Student: My target is a DUF2249 domain-containing protein from Campylobacterota, possibly just one domain of it: MNILRKKDSEKIPKIPKERIDLPGATLPFFKYEEEGLTCFEFNSTKSDPPIPMVNAMRGLELIKRPEDRLVMQNMQEPMGLYPKIAETFEWEVTVLENSDMQIVFKLK

My starting minibinder is: QPLTRRERRAIRFFEILYIAFPDASPEEFRRLAREWRAFYYDYFAGFSDEELERLAAEAVRRVRRRRRRQ

The predicted pose of the binder on its target:
């Protein structure tokens, strides 16, 4: 499921995103509310290893309630992450038009 | 002796890892670094294990030095 939906082409986003501090993170994280969900988002599409997986692991620490979501954008699926977290989390992958991946994590 | 581009990349990898796991003891970090570099084996092709241990240790020294100056 893609929880970040573009409403109109070329429009300014209508959902305000708050930059948050996350200890141990090396990328900026943003928080926003959407359709009853609390979303925490980061983008690692231009980042070298191990930045994508490290930031995903730090971001997953924010996911405590059933309505919490970690939204990750990356050039590929973080396959090394999945075995480490599969007991606690599940995820859905969307392939974007530019071939980047959006992975949305939530509690099982 | 100046570091190669590949050596600087490796040090940066381990710096990021060390920053991300701030509660790790030195021994826990050495174990973590070995685990993570195995996931990225092609990224580290051409390095021996001894070289990677040295580069990981250098990364830790660099992070600690920056923290003391702040």
């Amino acid at each position: 499921m893609n929880i970040l939906r573009k409403k109109d082409s070329e429009k300014i986003p209508k959902i305000p995103k708050e930059r948050i501090d996350l200890p141990g993170a090396t990328l900026p994280f943003f928080k926003y509310e959407e359709e009853g969900l609390t979303c925490f988002e980061f983008n690692s599409t231009k980042s070298d290893p191990p930045i994508p997986m490290v930031n995903a692991m730090r971001g997953l620490e924010l996911i405590k309630r059933p309505e919490d979501r970690l939204v990750m954008q990356n050039m590929q699926e973080p396959m090394g992450l999945y075995p480490k977290i599969a007991e606690t989390f599940e995820w859905e992958v969307t392939v974007l038009e530019n071939s980047d991946m959006q992975i949305v994590f939530k509690l099982k | 002796q100046p570091l190669t581009r590949r050596e600087r990349r490796a040090i940066r990898f381990f710096e990021i890892l060390y920053i991300a796991f701030p509660d790790a003891s030195p021994e826990e970090f050495r174990r973590l670094a070995r685990e993570w570099r195995a996931f990225y084996y092609d990224y580290f092709a051409g390095f021996s294990d001894e070289e990677l241990e040295r580069l990981a240790a250098e990364a830790v020294r660099r992070v600690r030095r920056r923290r003391r100056r702040q």

Where does it sit?

Tutor: On the target's loop prolines P49 and P50 and the neighboring helical residues I51, M53, V54 and M57, with R58 and K84 nearby. All structures and binding effects here are computed, not measured.

Student: Can I order F13Y/L17K/A20N/Y43W without losing binding?

Tutor: No, predicted binding drops sharply. In the parent sequence, F13 and Y43 lie against the target's proline loop, A20 against V54, and L17 grazes the site. The mutant has no reliable pose, but added polarity may suit this nonpolar patch poorly.

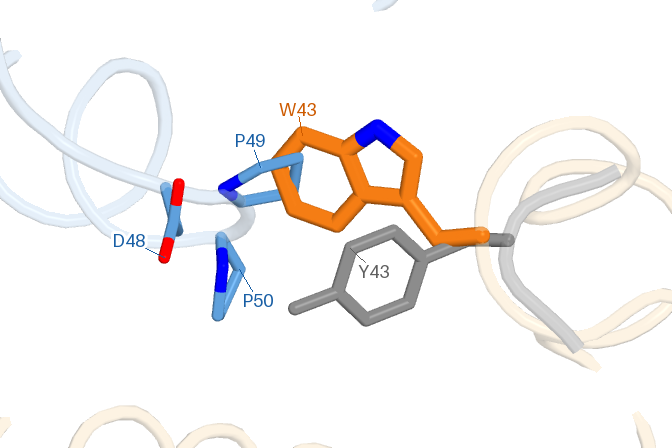
Y43W overlaid on the parent's pose near target D48, P49 and P50, with old side chains gray, new ones orange and target residues blue. Each close-up shows one of several predicted models, with close polar atoms joined by dashes; the description keeps to bonds found in a majority of the models.

Student: Does F39K undermine what the parent sequence does well?

Tutor: Yes, modelled binding weakens. The binder's F39, in helix 2, rests on target M53 and K84. Lysine's placement is uncertain, but it probably brings positive charge too near K84.

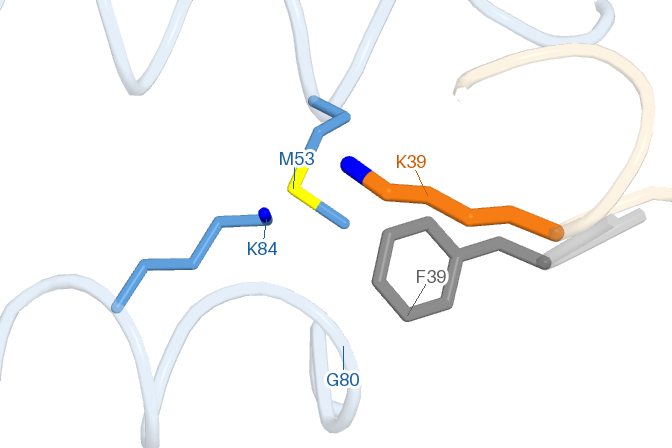
F39K beside target M53, G80 and K84.

Student: Does R12D/F13K/L17M/Y40W bind better or worse?

Tutor: Much worse, by prediction, with no dependable pose. The binder's R12 forms a salt bridge with target D48, which aspartate would repel. Both F13 and Y40, which cover the prolines, also change, so blame is hard to assign.

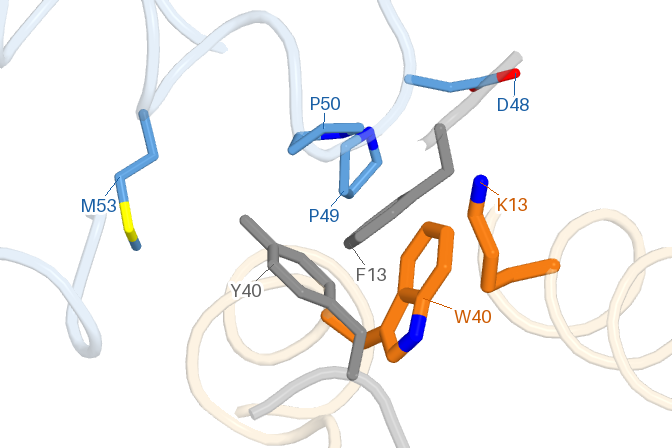
Y40W and F13K near target D48, P49, P50 and M53.

Student: Is F13I/I19T/F21L/Y40F safe to order?

Tutor: No, expect a large loss of binding. Binder I19 and F21 have no steady contacts in the parent sequence, which points toward the proline-covering positions 13 and 40. Without a trustworthy pose, that remains a guess.

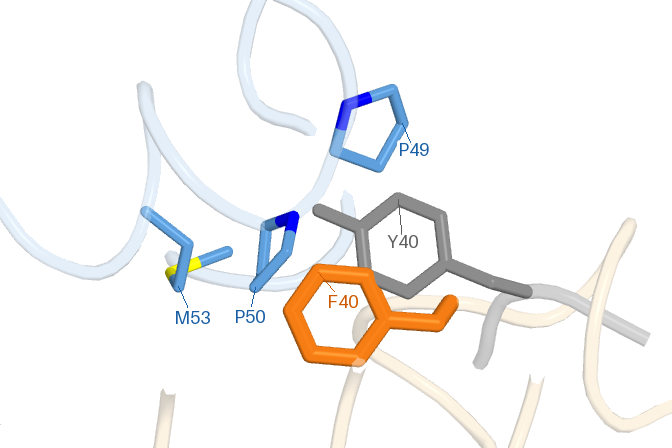
Y40F beside target P49, P50 and M53.

Student: Does Y40K alone undercut the parent sequence?

Tutor: Yes, severely, in the prediction. The binder's loop residue Y40 covers target P49, P50 and M53. The mutant cannot be placed confidently, and a flexible, charged chain probably replaces that ring poorly.

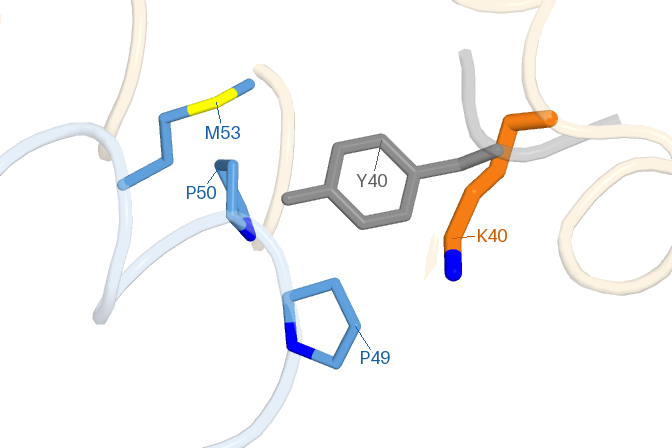
Y40K overlaid on the parent's pose at target P49, P50 and M53.

Student: I'm considering F39I/Y40F/Y43R/A45E. Better or worse?

Tutor: Better; predicted binding improves, and this becomes the parent sequence. F40 keeps target P49 and M53 but loses P50, while R43 still leans on P49. I39 only brushes M53, G80 and K84, and E45 makes no steady contact. These contacts don't explain the gain, though position 40 evidently can do without its hydroxyl.

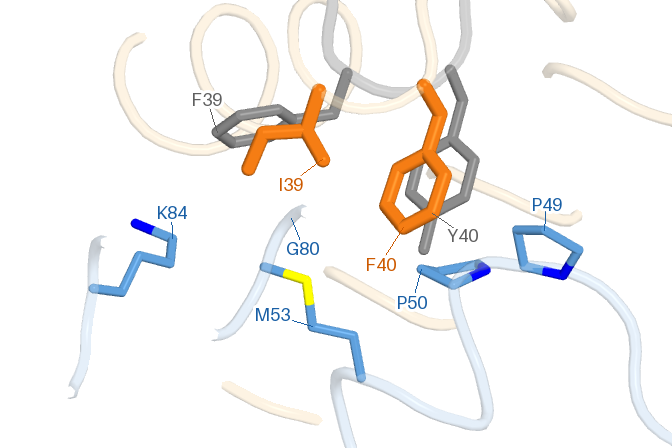
Y40F and F39I near target P49, P50, M53, G80 and K84.

Student: Can I order F13Y/F21E/E35F/I39V and keep binding?

Tutor: No, computed binding falls steeply, and the pose is unresolved. The binder's E35, in helix 2, pairs with target K84, which phenylalanine cannot do by charge. Position 13 also gains a hydroxyl beside the prolines, and either change could matter.

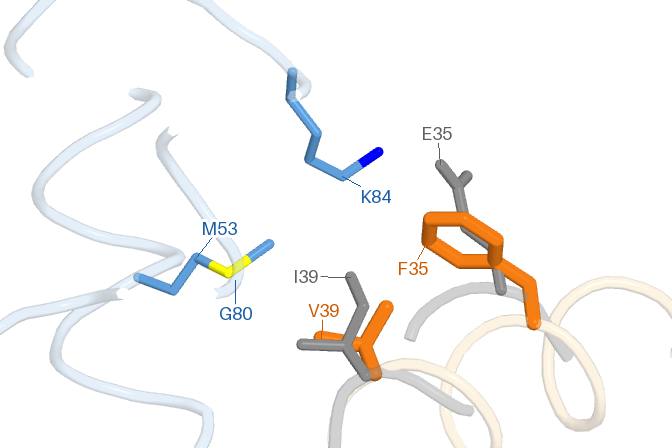
I39V and E35F overlaid on the parent's pose near target M53, G80 and K84.

Student: Does F13I/L17T/F21Y/E35L set the parent sequence back?

Tutor: Yes, a long way in the model, with no clear pose. Binder L17 and F21 only skim target V54 and R58, respectively. Losing the F13 ring or the E35 salt bridge seems the likelier cause.

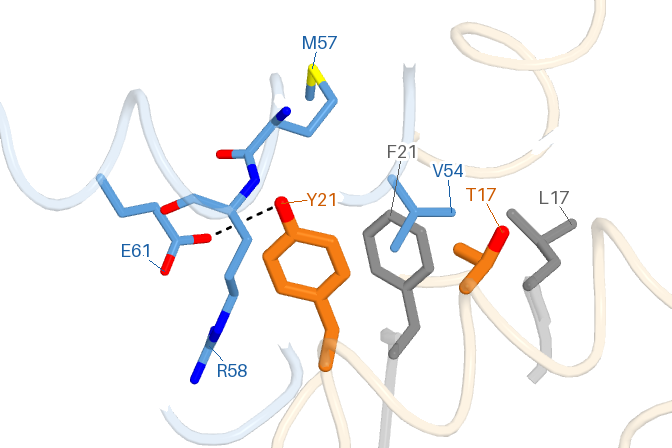
F21Y and L17T near target V54, M57, R58 and E61.

Student: Which way does F13L/I16V/E35R/I39V move binding?

Tutor: Far down, as predicted. No pose is convincing, but valine would shorten the binder's I16, which fits against target P50 and I51. Arginine at 35 would face K84 with like charge, and the F13 ring is gone again.

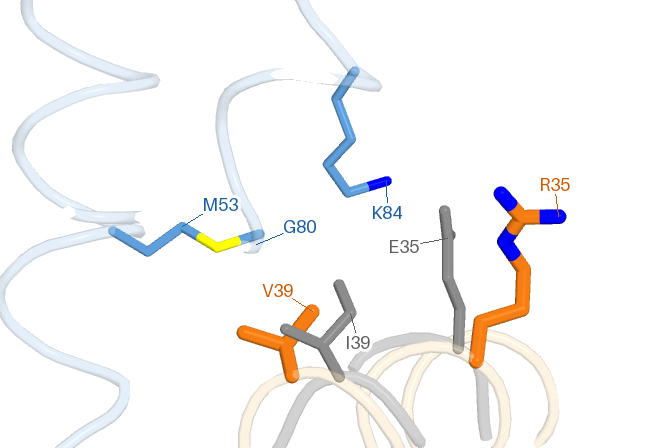
I39V and E35R overlaid on the parent's pose near target M53, G80 and K84.

Student: Could I order F13M/A20E/F40Y/R43K without worry?

Tutor: No, binding is expected to be much weaker. The binder's A20 nestles against target V54 while its backbone hydrogen-bonds to R58, so glutamate may crowd it. Every other substitution alters a residue touching P49, and the uncertain pose cannot separate them.

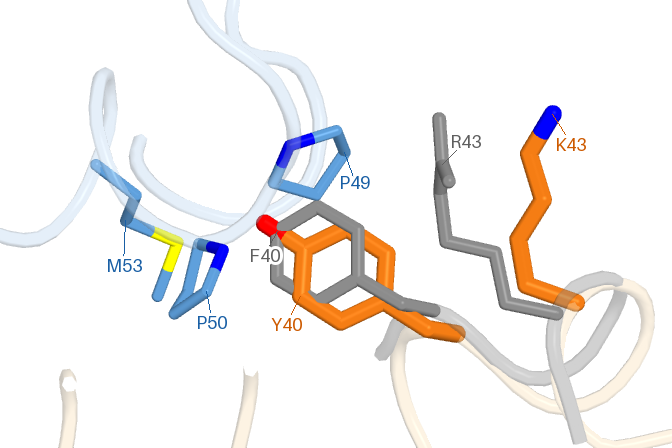
F40Y and R43K overlaid on the parent's pose near target P49, P50 and M53.

Student: Does F13Q by itself undermine the parent sequence?

Tutor: Yes, predicted binding falls heavily and the pose becomes unreliable. This isolates the helix 1 residue covering target P49 and P50. Aromatic faces stack well on prolines, and polar glutamine offers no such surface. Phenylalanine's exact fit may matter too, since tyrosine and aliphatic replacements also appear only in poor mutants.

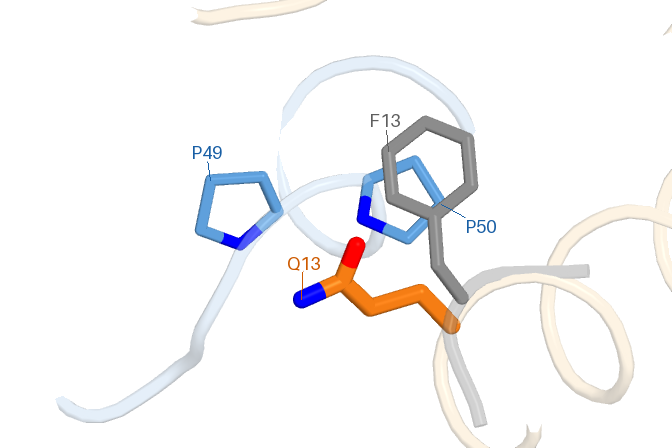
F13Q overlaid on the parent's pose at target P49 and P50.

Student: Is A20Q/I39Q/F40Y/R43L stronger or weaker?

Tutor: Weaker in the model. Glutamines replace nonpolar side chains beside target V54 and M53, perhaps at a cost in packing. The residues on P49 change too, and the new contacts cannot be read with confidence.

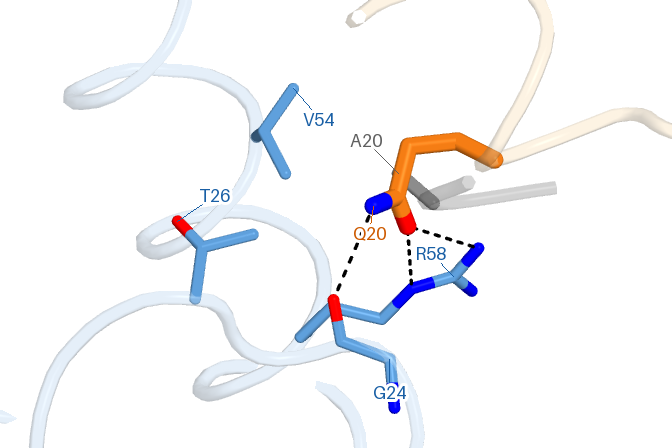
A20Q near target G24, T26, V54 and R58.

Student: Will binding hold if I order I16V/A24L/W36F/R43Y?

Tutor: No, a large drop is predicted. Binder A24 has no steady contact, but I16 touches target P50 and I51, R43 touches P49, and W36 spans P50, M53, V54 and M57. With no settled pose, the cause stays open.

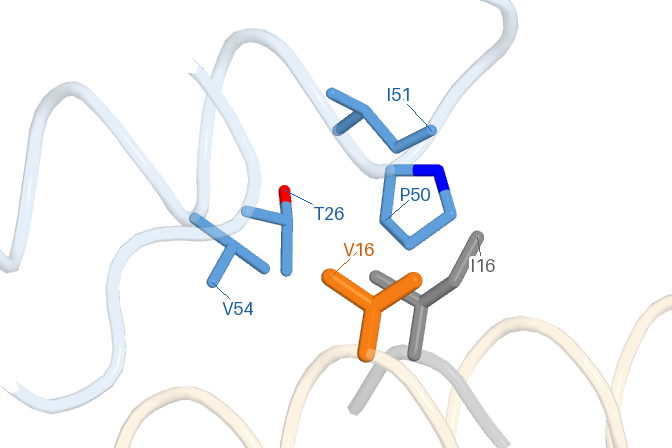
I16V near target T26, P50, I51 and V54.

Student: Does W36F alone work against the parent sequence?

Tutor: No, it builds on it with a large predicted gain and becomes the parent sequence. F36, in helix 2, keeps all of tryptophan's target partners, and the binder's F21 now settles onto V54 and R58. The smaller ring may let the surfaces close together. The previous mutant's loss therefore probably involves its other substitutions.

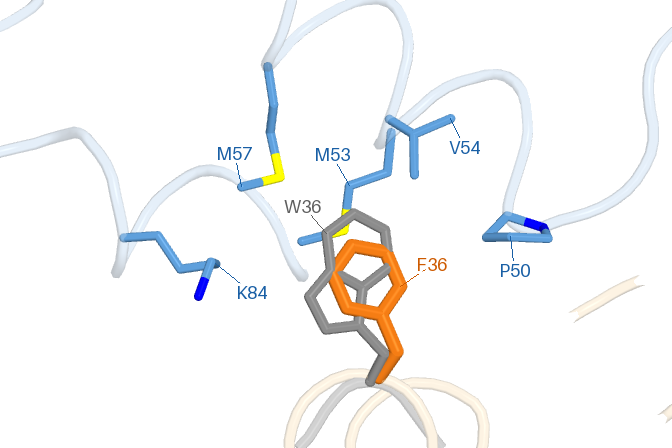
W36F among target P50, M53, V54, M57 and K84.

Student: I'm weighing F13E/I19L/F21Q/F40Y. Better or worse?

Tutor: Far worse, by prediction, with no credible pose. Glutamate puts charge where F13 covers the prolines, and glutamine removes the F21 ring from target V54, M57 and R58. Either could outweigh the milder changes at 19 and 40.

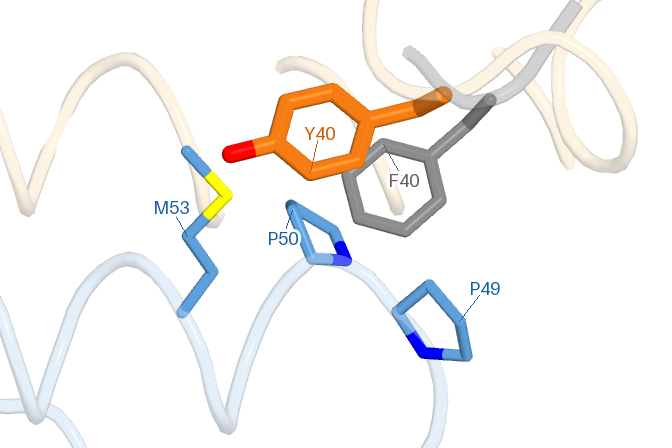
F40Y overlaid on the parent's pose at target P49, P50 and M53.

Student: Can I order D23E/R43Y/D49E/R69A without losing binding?

Tutor: Yes, modelled binding improves, so these carry forward. The longer E23 reaches from a binder loop to form a salt bridge with target R58, though it also nears the like-charged E61. Y43 takes over arginine's contact with P49, and I39 now presses on G80. The binder's E49 and A69, in helix 3, make no steady contact. The bridge plausibly helps, but no substitution is isolated.

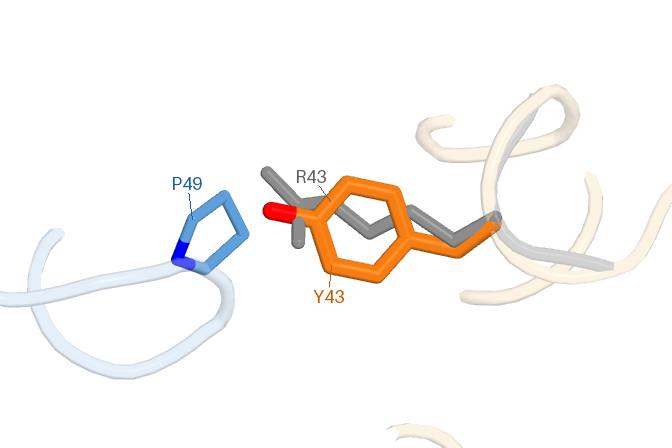
R43Y beside target P49.

Student: Which design is best overall?

Tutor: That last mutant, predicted to bind far better than the start, with a confident interface: QPLTRRERRAIRFFEILYIAFPEASPEEFRRLAREFRAIFYDYFEGFSEEELERLAAEAVRRVRRRRRAQ

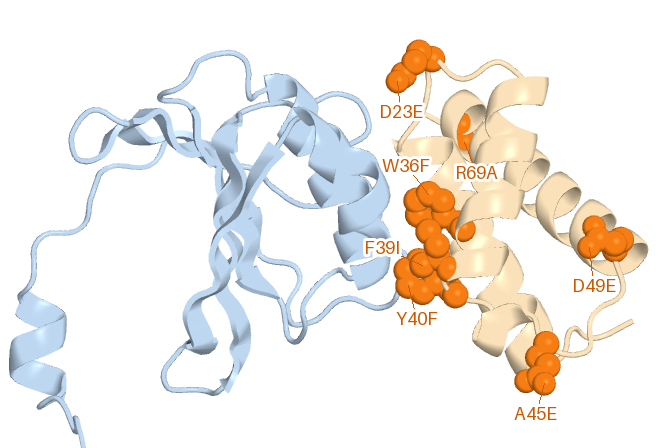
The final complex, target pale blue and binder pale orange, with side chains that differ from the start as orange spheres.

Student: So what does this target want?

Tutor: The predictions favor a nonpolar core. Binder F13 and F40 cover the target's proline loop, and position 36 prefers phenylalanine to tryptophan against P50, M53, V54 and M57. Single substitutions support those positions most directly.

With less certainty, they favor I16 against P50 and I51, a small A20 beside V54, F21 across V54, M57 and R58, and a nonpolar residue at 39. Position 43 accepts tyrosine or arginine. At the rim, binder E23 and E35 pair with target R58 and K84.

They argue against replacing F13, putting lysine at 39 or 40, and, more tentatively, enlarging A20 or giving up the negative charge at 35.